# Swapping residues on a nanobody against a tail assembly chaperone

The starting design is a 114-residue nanobody that sits against a mostly helical surface of a tail assembly chaperone.

Target sequence: MTFEVPASQASIKQNQFEFKIPGERKGRSLPKMEFLPLGIRNRMAQAAKPLQAAEEAGRKPSDDELEAMGQVQLDLLERYSPGVTDALDETQLSALLVAWQEASGISVGE

Starting nanobody: QVQLVESGGGLVQAGGSLRLSCAASGSNIRFYYAGWYRQAPGKQRELVAAIGMFGRINYADSVKGRFTLSRDNAKNTVYLQMNSLKPEDTAVYYCNVDGLRSYWGQGTQVTVSS

Co-folded model of the target and the binder:
Amino acid sequence: MTFEVPASQASIKQNQFEFKIPGERKGRSLPKMEFLPLGIRNRMAQAAKPLQAAEEAGRKPSDDELEAMGQVQLDLLERYSPGVTDALDETQLSALLVAWQEASGISVGE
Amino acid sequence: QVQLVESGGGLVQAGGSLRLSCAASGSNIRFYYAGWYRQAPGKQRELVAAIGMFGRINYADSVKGRFTLSRDNAKNTVYLQMNSLKPEDTAVYYCNVDGLRSYWGQGTQVTVSS
Repeated sequence: MTFEVPASQASIKQNQFEFKIPGERKGRSLPKMEFLPLGIRNRMAQAAKPLQAAEEAGRKPSDDELEAMGQVQLDLLERYSPGVTDALDETQLSALLVAWQEASGISVGE
Repeated sequence: QVQLVESGGGLVQAGGSLRLSCAASGSNIRFYYAGWYRQAPGKQRELVAAIGMFGRINYADSVKGRFTLSRDNAKNTVYLQMNSLKPEDTAVYYCNVDGLRSYWGQGTQVTVSS
């Protein structure tokens, strides 16, 4: 007997973040952050902890702390939208990541 | 490459006001962390005011009650309203914002005459 895992809530259209890359005819989508797999959410949470601690302490995040969070986010974008990190420059990728976070309604470090 | 454009600096009499602005050049990017630092001649760069990724605003003790940091999300612009200026506020003021990396402006001079 084989247990079948139920379908993910991430597959529901309302739980998708949609975006369009300049020069591409069709849009792309990826799950809103709160519907990502648990192991991935845990990676994001670990990267976000130092950023939250810095803010609570009234200090600026270090370059290493920003890079760690940024790398996790870029890895996730590439996982769900292959080729995106080769198609966009740093400013475009930064804007996309913030839009994904805002559309997700999830605060980093929840 | 991201360039930050500071504006609003200048010469002002003690007790006066200035409003600094910072926006990304040529793009409307959103930022995780944004704020202002300042450096007077012969001194280390110090925090003035910053807003973090989780919405907390931190002010240096020396400016609390006189300076107000704000953000226009539609323009991705950060403002520093500086009231009741003192000669000791004289410095180069640097905008700092964080996205994938930490970005710094070229600086804008604020000079407060007695």

Residues are numbered sequentially along each chain, not by an antibody scheme. The nanobody's CDR1 reaches target Gln73 and Glu102, while its CDR2 backbone hydrogen-bonds to target Glu55. CDR3 sets Leu100 among the target's leucines and forms salt bridges with target Lys60 and Glu90.

Every structure and every change in binding here is computed by a prediction model, not measured. Each trial is compared with the parent sequence, the best design up to that point.

## Trial 1: Asp98→Leu

This CDR3 swap is predicted to be harmful. In the parent, Asp98 forms a salt bridge with target Lys60 and touches target Leu66. The variant has no reliable pose to inspect, but removing the lysine's charged partner without a replacement is a plausible cost.

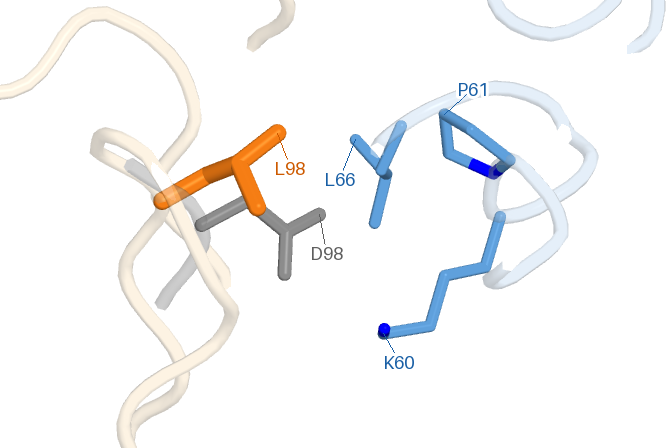
Asp98→Leu near target Lys60, Pro61 and Leu66, with the old side chain gray, the new one orange and target residues blue. These views use one predicted model apiece and draw its polar contacts as dashes; some don't hold up in repeat predictions, and the text doesn't count them.

## Trial 2: Phe31→Ile and Ile51→Ser

The modelled interface improves, and this pair enters the parent sequence. Neither position, in CDR1 and CDR2 respectively, touches the target consistently before or after. Nearby, binder Arg30 trades its salt bridge with target Glu102 for a hydrogen bond to Gln101, and binder Tyr32 gains contact with target Leu66. The benefit may be indirect, and neither swap can take sole credit.

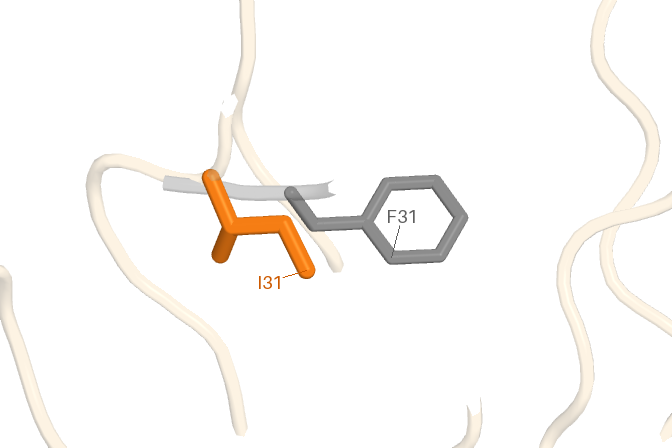
Phe31→Ile, with no target residue close enough to draw.

## Trial 3: Phe54→Leu and Ser102→Tyr

Together these swaps are predicted to be very harmful. The parent's Phe54, in CDR2, lies against target Leu51, Gln52 and Glu55, while Ser102, in CDR3, hydrogen-bonds to target Lys60. Leucine may cover too little of the helix, or tyrosine may crowd the lysine. The model cannot place the variant convincingly, so both remain guesses.

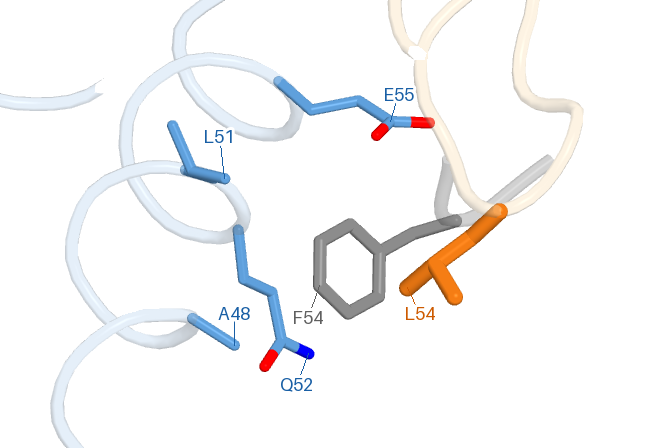
Phe54→Leu laid onto the parent's pose, beside target Ala48, Leu51, Gln52 and Glu55.

## Trial 4: Ser27→Met, Tyr33→Gln and Leu100→Gln

The modelled interface deteriorates. In CDR1, Met27 loses serine's hydrogen bond to the backbone of target Thr91, and Gln33 only grazes target Lys60 and Pro61, where tyrosine rested. In CDR3, Gln100 gains a backbone hydrogen bond with target Glu67 but loses contact with Ser94 and Leu97. A polar amide probably suits this greasy patch poorly, though any of the swaps could contribute.

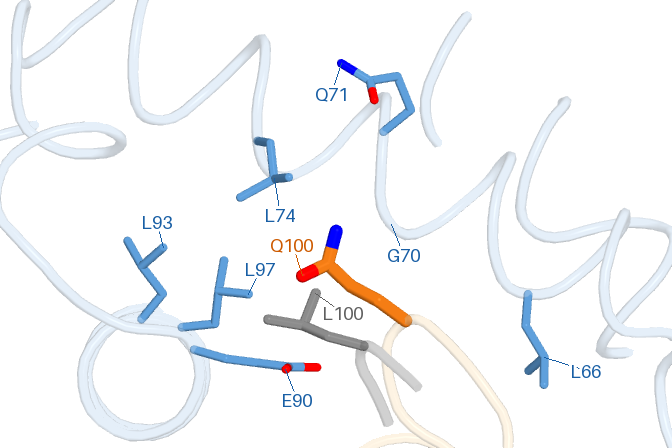
Leu100→Gln among target Leu66, Gly70, Leu74, Leu93 and Leu97.

## Trial 5: Arg30→Ser

Serine is predicted to be helpful and is carried forward. It gives up arginine's hydrogen bonds to target Gln73 and Gln101 and only brushes Val98 and Val108. However, binder Ile31 now meets target Ser94 and Leu97, and binder Val2 meets target Thr91. Removing the long side chain may let CDR1 settle against the helix.

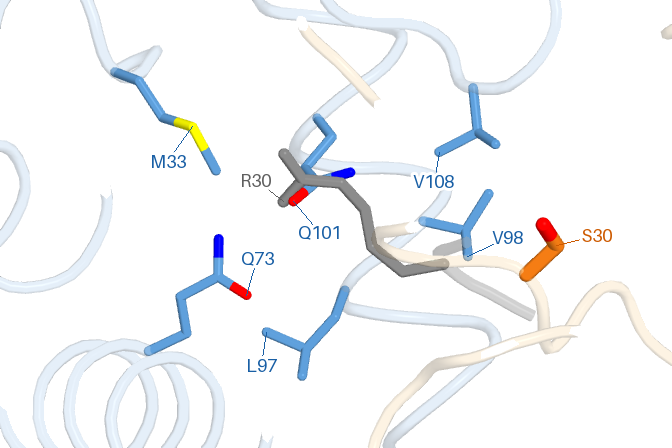
Arg30→Ser near target Gln73, Leu97, Val98, Gln101 and Val108.

## Trial 6: Gly99→Glu

Here the modelled interface deteriorates sharply. The parent's Gly99 makes only glancing contact with target Leu66, and the variant finds no dependable pose. CDR3 may need glycine's backbone freedom, or may lack room for a charged side chain.

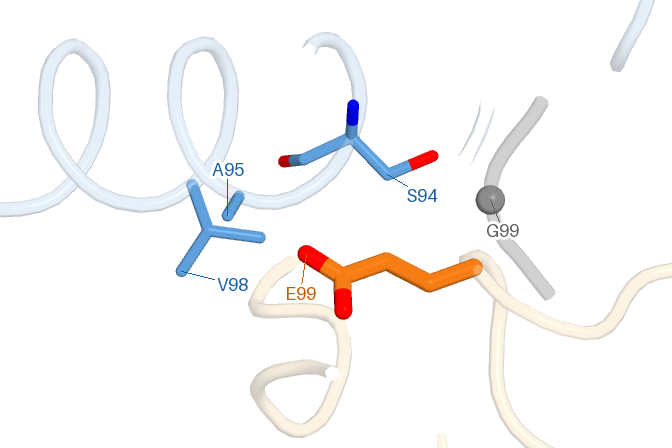
Gly99→Glu laid onto the parent's pose, with target Ser94, Ala95 and Val98.

## Trial 7: Ser30→Gly and Ile31→Phe

The pair is predicted to be harmful. Position 30 stays marginal, but Phe31 keeps none of isoleucine's contacts with target Ser94, Leu97, Val98 and Gln101. The ring may fit this loop arrangement badly, although glycine could also loosen it.

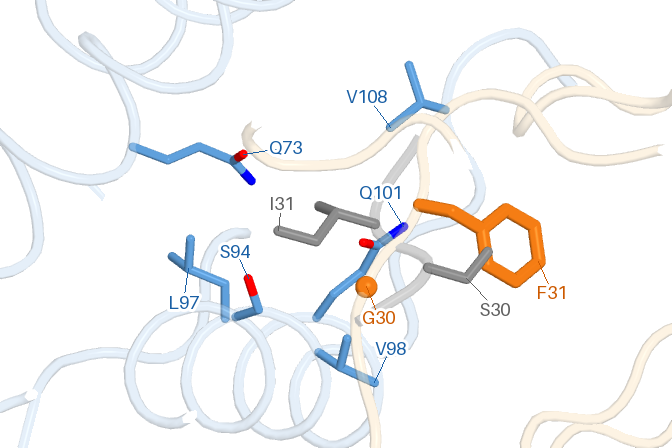
Ile31→Phe and Ser30→Gly near target Ser94, Leu97, Val98 and Gln101.

## Trial 8: Ala34→Val and Met53→Lys

With these swaps, the modelled interface deteriorates. Val34 loses alanine's faint contact with target Val108. Lys53 keeps the backbone hydrogen bond to target Glu55 but not methionine's contact with Ile106, perhaps because a charged tip suits that nonpolar neighbor poorly. Binder Ile31 also loses its packing against the target helix.

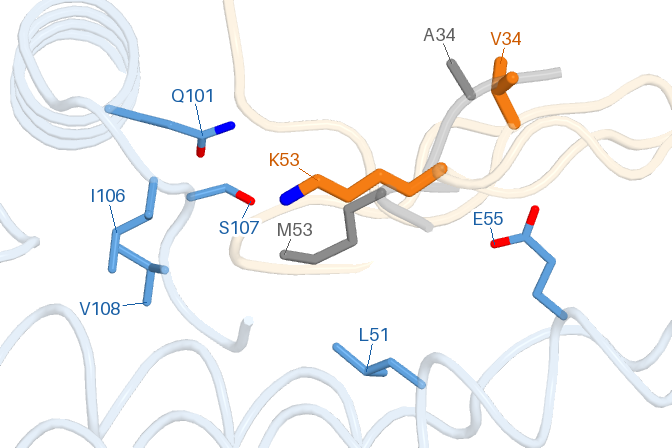
Met53→Lys and Ala34→Val near target Leu51, Glu55, Ile106 and Val108.

## Trial 9: Ser30→Tyr, Asp98→Val and Ser102→Asp

The modelled interface improves, and all three swaps join the parent sequence. Where serine hardly reached the target, Tyr30 hydrogen-bonds to Gln73 and Gln101, lies against Leu97 and Val98, and makes a backbone hydrogen bond to Ser94.

Binder Val98 keeps the contact with target Leu66 but drops the salt bridge to Lys60. Asp102 takes over that bridge, despite the nearby negative charge of target Asp63, and binder Asn96 adds a hydrogen bond to the lysine. This handover may explain why losing Asp98 is tolerated here, unlike in trial 1, but the swaps' contributions cannot be separated.

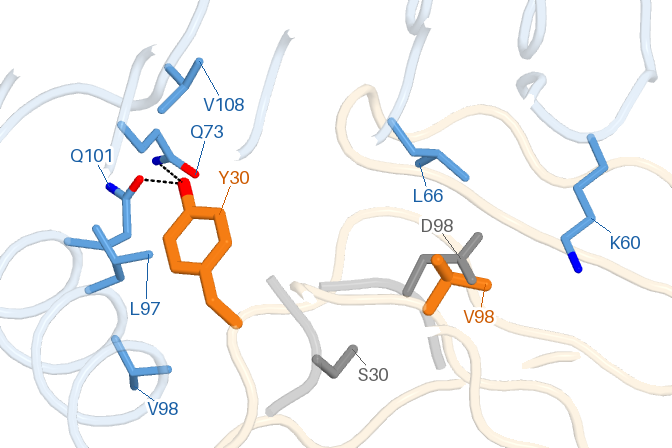
Ser30→Tyr and Asp98→Val with target Lys60, Leu66, Gln73, Leu97 and Gln101.

## Trial 10: Tyr30→Phe and Tyr32→Phe

Removing both hydroxyls is predicted to be very harmful. Phe30 stays against the target but loses the hydrogen bonds to Gln73 and Gln101. Phe32 keeps target Leu51, Leu66 and Met69 but lets go of Gly70 and Gln73. Both tyrosines hydrogen-bonded to Gln73, so leaving that amide without these partners is a likely cause.

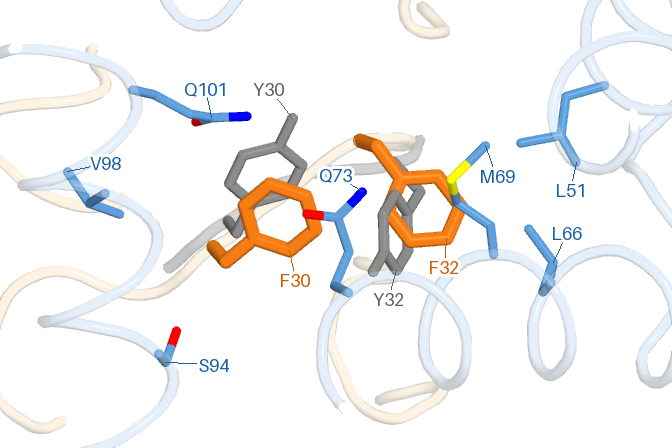
Tyr30→Phe and Tyr32→Phe near target Leu51, Met69, Gln73 and Gln101.

## Trial 11: Tyr30→Glu

The modelled interface deteriorates. Glutamate preserves the hydrogen bonds to target Gln73, Gln101 and Ser94, but no longer packs against Gln73 or Val98. Binder Ser27 also loses its bond to target Thr91. Hydrogen bonds alone seem unable to replace the ring, and a charge beside target Leu97 may be unwelcome.

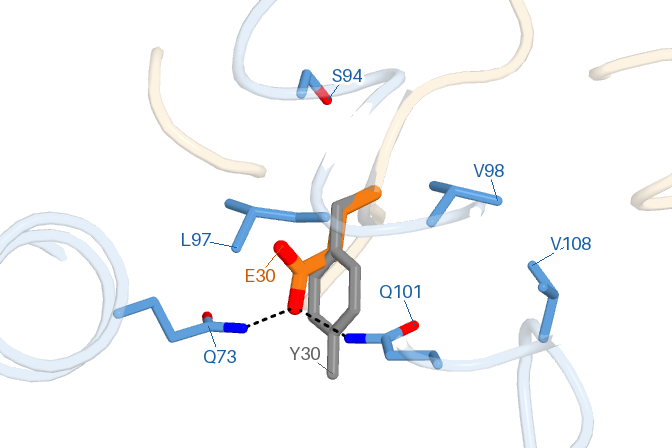
Tyr30→Glu among target Gln73, Ser94, Leu97, Val98 and Gln101.

## Trial 12: Ser27→His and Arg56→Lys

These swaps are predicted to be harmless, though no gain, so the parent sequence stays. His27 rests on target Thr91 instead of hydrogen-bonding to it. Lys56, in CDR2, keeps the backbone bond to target Glu55 and adds a salt bridge and hydrogen bond with Glu56. The effects may be small or may cancel.

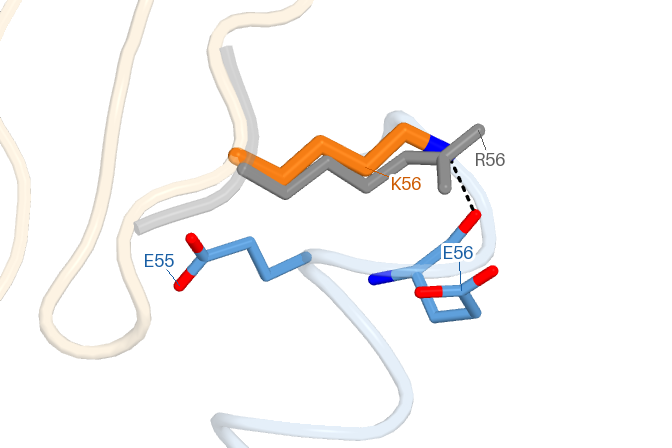
Arg56→Lys beside target Glu55 and Glu56.

## Trial 13: Arg101→His

The modelled interface is essentially unchanged, and the parent keeps arginine. Histidine still touches target Glu90 but forms no salt bridge, suggesting that this CDR3 charge pair contributes little.

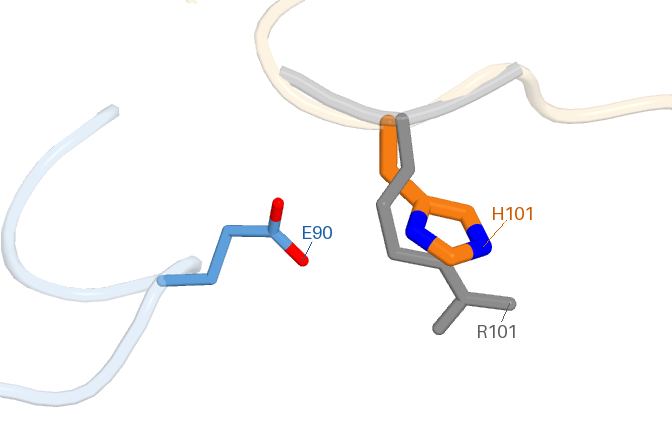
Arg101→His beside target Glu90.

## Trial 14: Asn28→Trp and Gly52→Arg

This combination is predicted to be severely harmful. In the parent, Asn28 rests on target Val98 and Gly52 skims target Glu55. Both replacements are much larger and could obstruct the fit, but the variant's pose is too uncertain to show how.

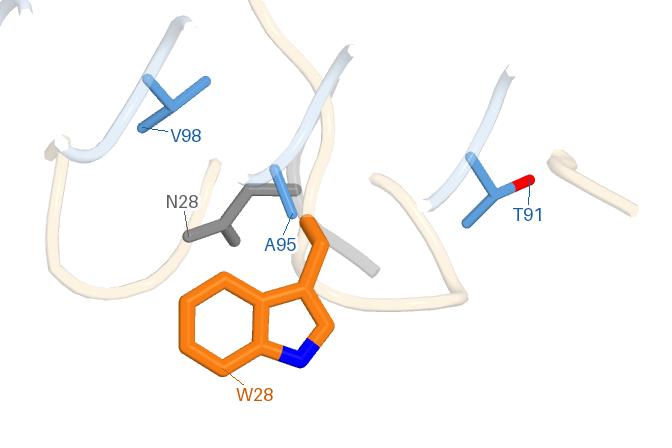
Asn28→Trp near target Thr91, Ala95 and Val98.

## Trial 15: Gly52→Pro

The modelled interface deteriorates greatly, leaving no trustworthy pose. Gly52 hardly touches the target itself, but it leads into the CDR2 stretch whose backbone grips target Glu55. Taken with the arginine variant, this suggests that the loop needs glycine's small size or flexibility.

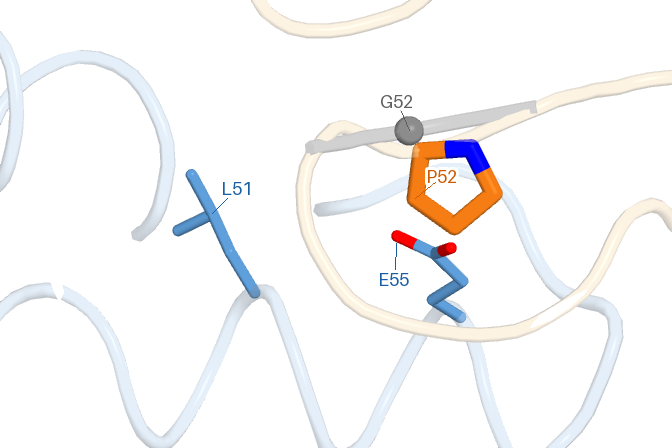
Gly52→Pro laid onto the parent's pose, near target Leu51 and Glu55.

## Trial 16: Tyr33→Glu

Glutamate here is predicted to be very harmful. Tyrosine lies against target Lys60 and Pro61, whereas Glu33 only grazes them and Arg59, forming no salt bridge. Binder Ser27, Tyr30 and Tyr32 each lose contact too. As the glutamine in trial 4 also suggests, this target loop seems to favor a broad ring over a slim polar side chain.

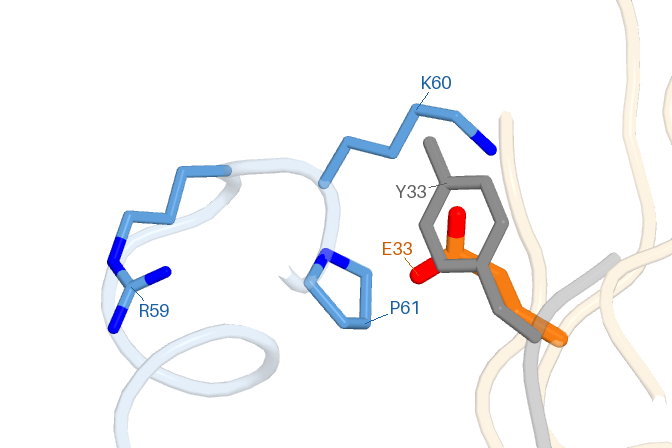
Tyr33→Glu beside target Arg59, Lys60 and Pro61.

## The final design

The best design comes from trial 9, with a confidently modelled interface that is predicted to be far better than the starting one. It carries Arg30→Tyr (by way of serine), Phe31→Ile, Ile51→Ser, Asp98→Val and Ser102→Asp.

Final nanobody: QVQLVESGGGLVQAGGSLRLSCAASGSNIYIYYAGWYRQAPGKQRELVAASGMFGRINYADSVKGRFTLSRDNAKNTVYLQMNSLKPEDTAVYYCNVVGLRDYWGQGTQVTVSS

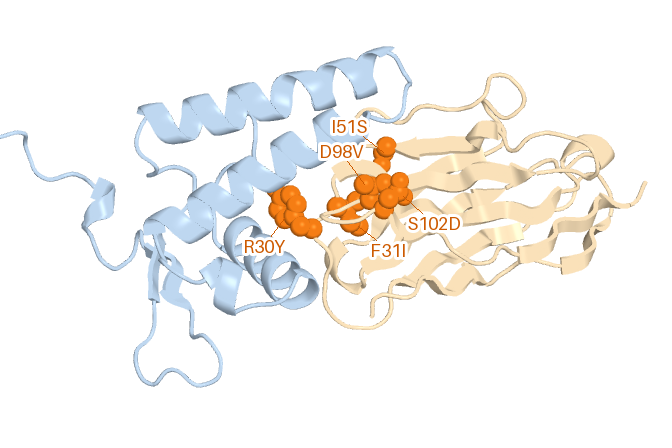
The final complex, with the target pale blue, the binder pale orange and the side chains that differ from the start as orange spheres.

## What this target wants from a binder

The predictions favor tyrosines at binder positions 30 and 32, whose rings cover nonpolar surface while their hydroxyls reach target Gln73 and, from position 30, Gln101. They also favor Tyr33 against target Lys60 and Pro61, and an acidic partner for Lys60, supplied by Asp102 alongside a nonpolar residue at 98.

In CDR2, the modelled interface rests on backbone hydrogen bonds to target Glu55, flanked by Met53 and Phe54. In CDR3, Leu100 sits against target Leu74, Leu93 and Leu97. Those three binder side chains look best kept hydrophobic, though each was changed only in combination. Positions 27, 56 and 101 appear more forgiving.

The predictions argue against replacing Gly52 or Gly99, trading the ring at 30 or 33 for glutamate, stripping both hydroxyls from 30 and 32, or leaving target Lys60 without a countercharge.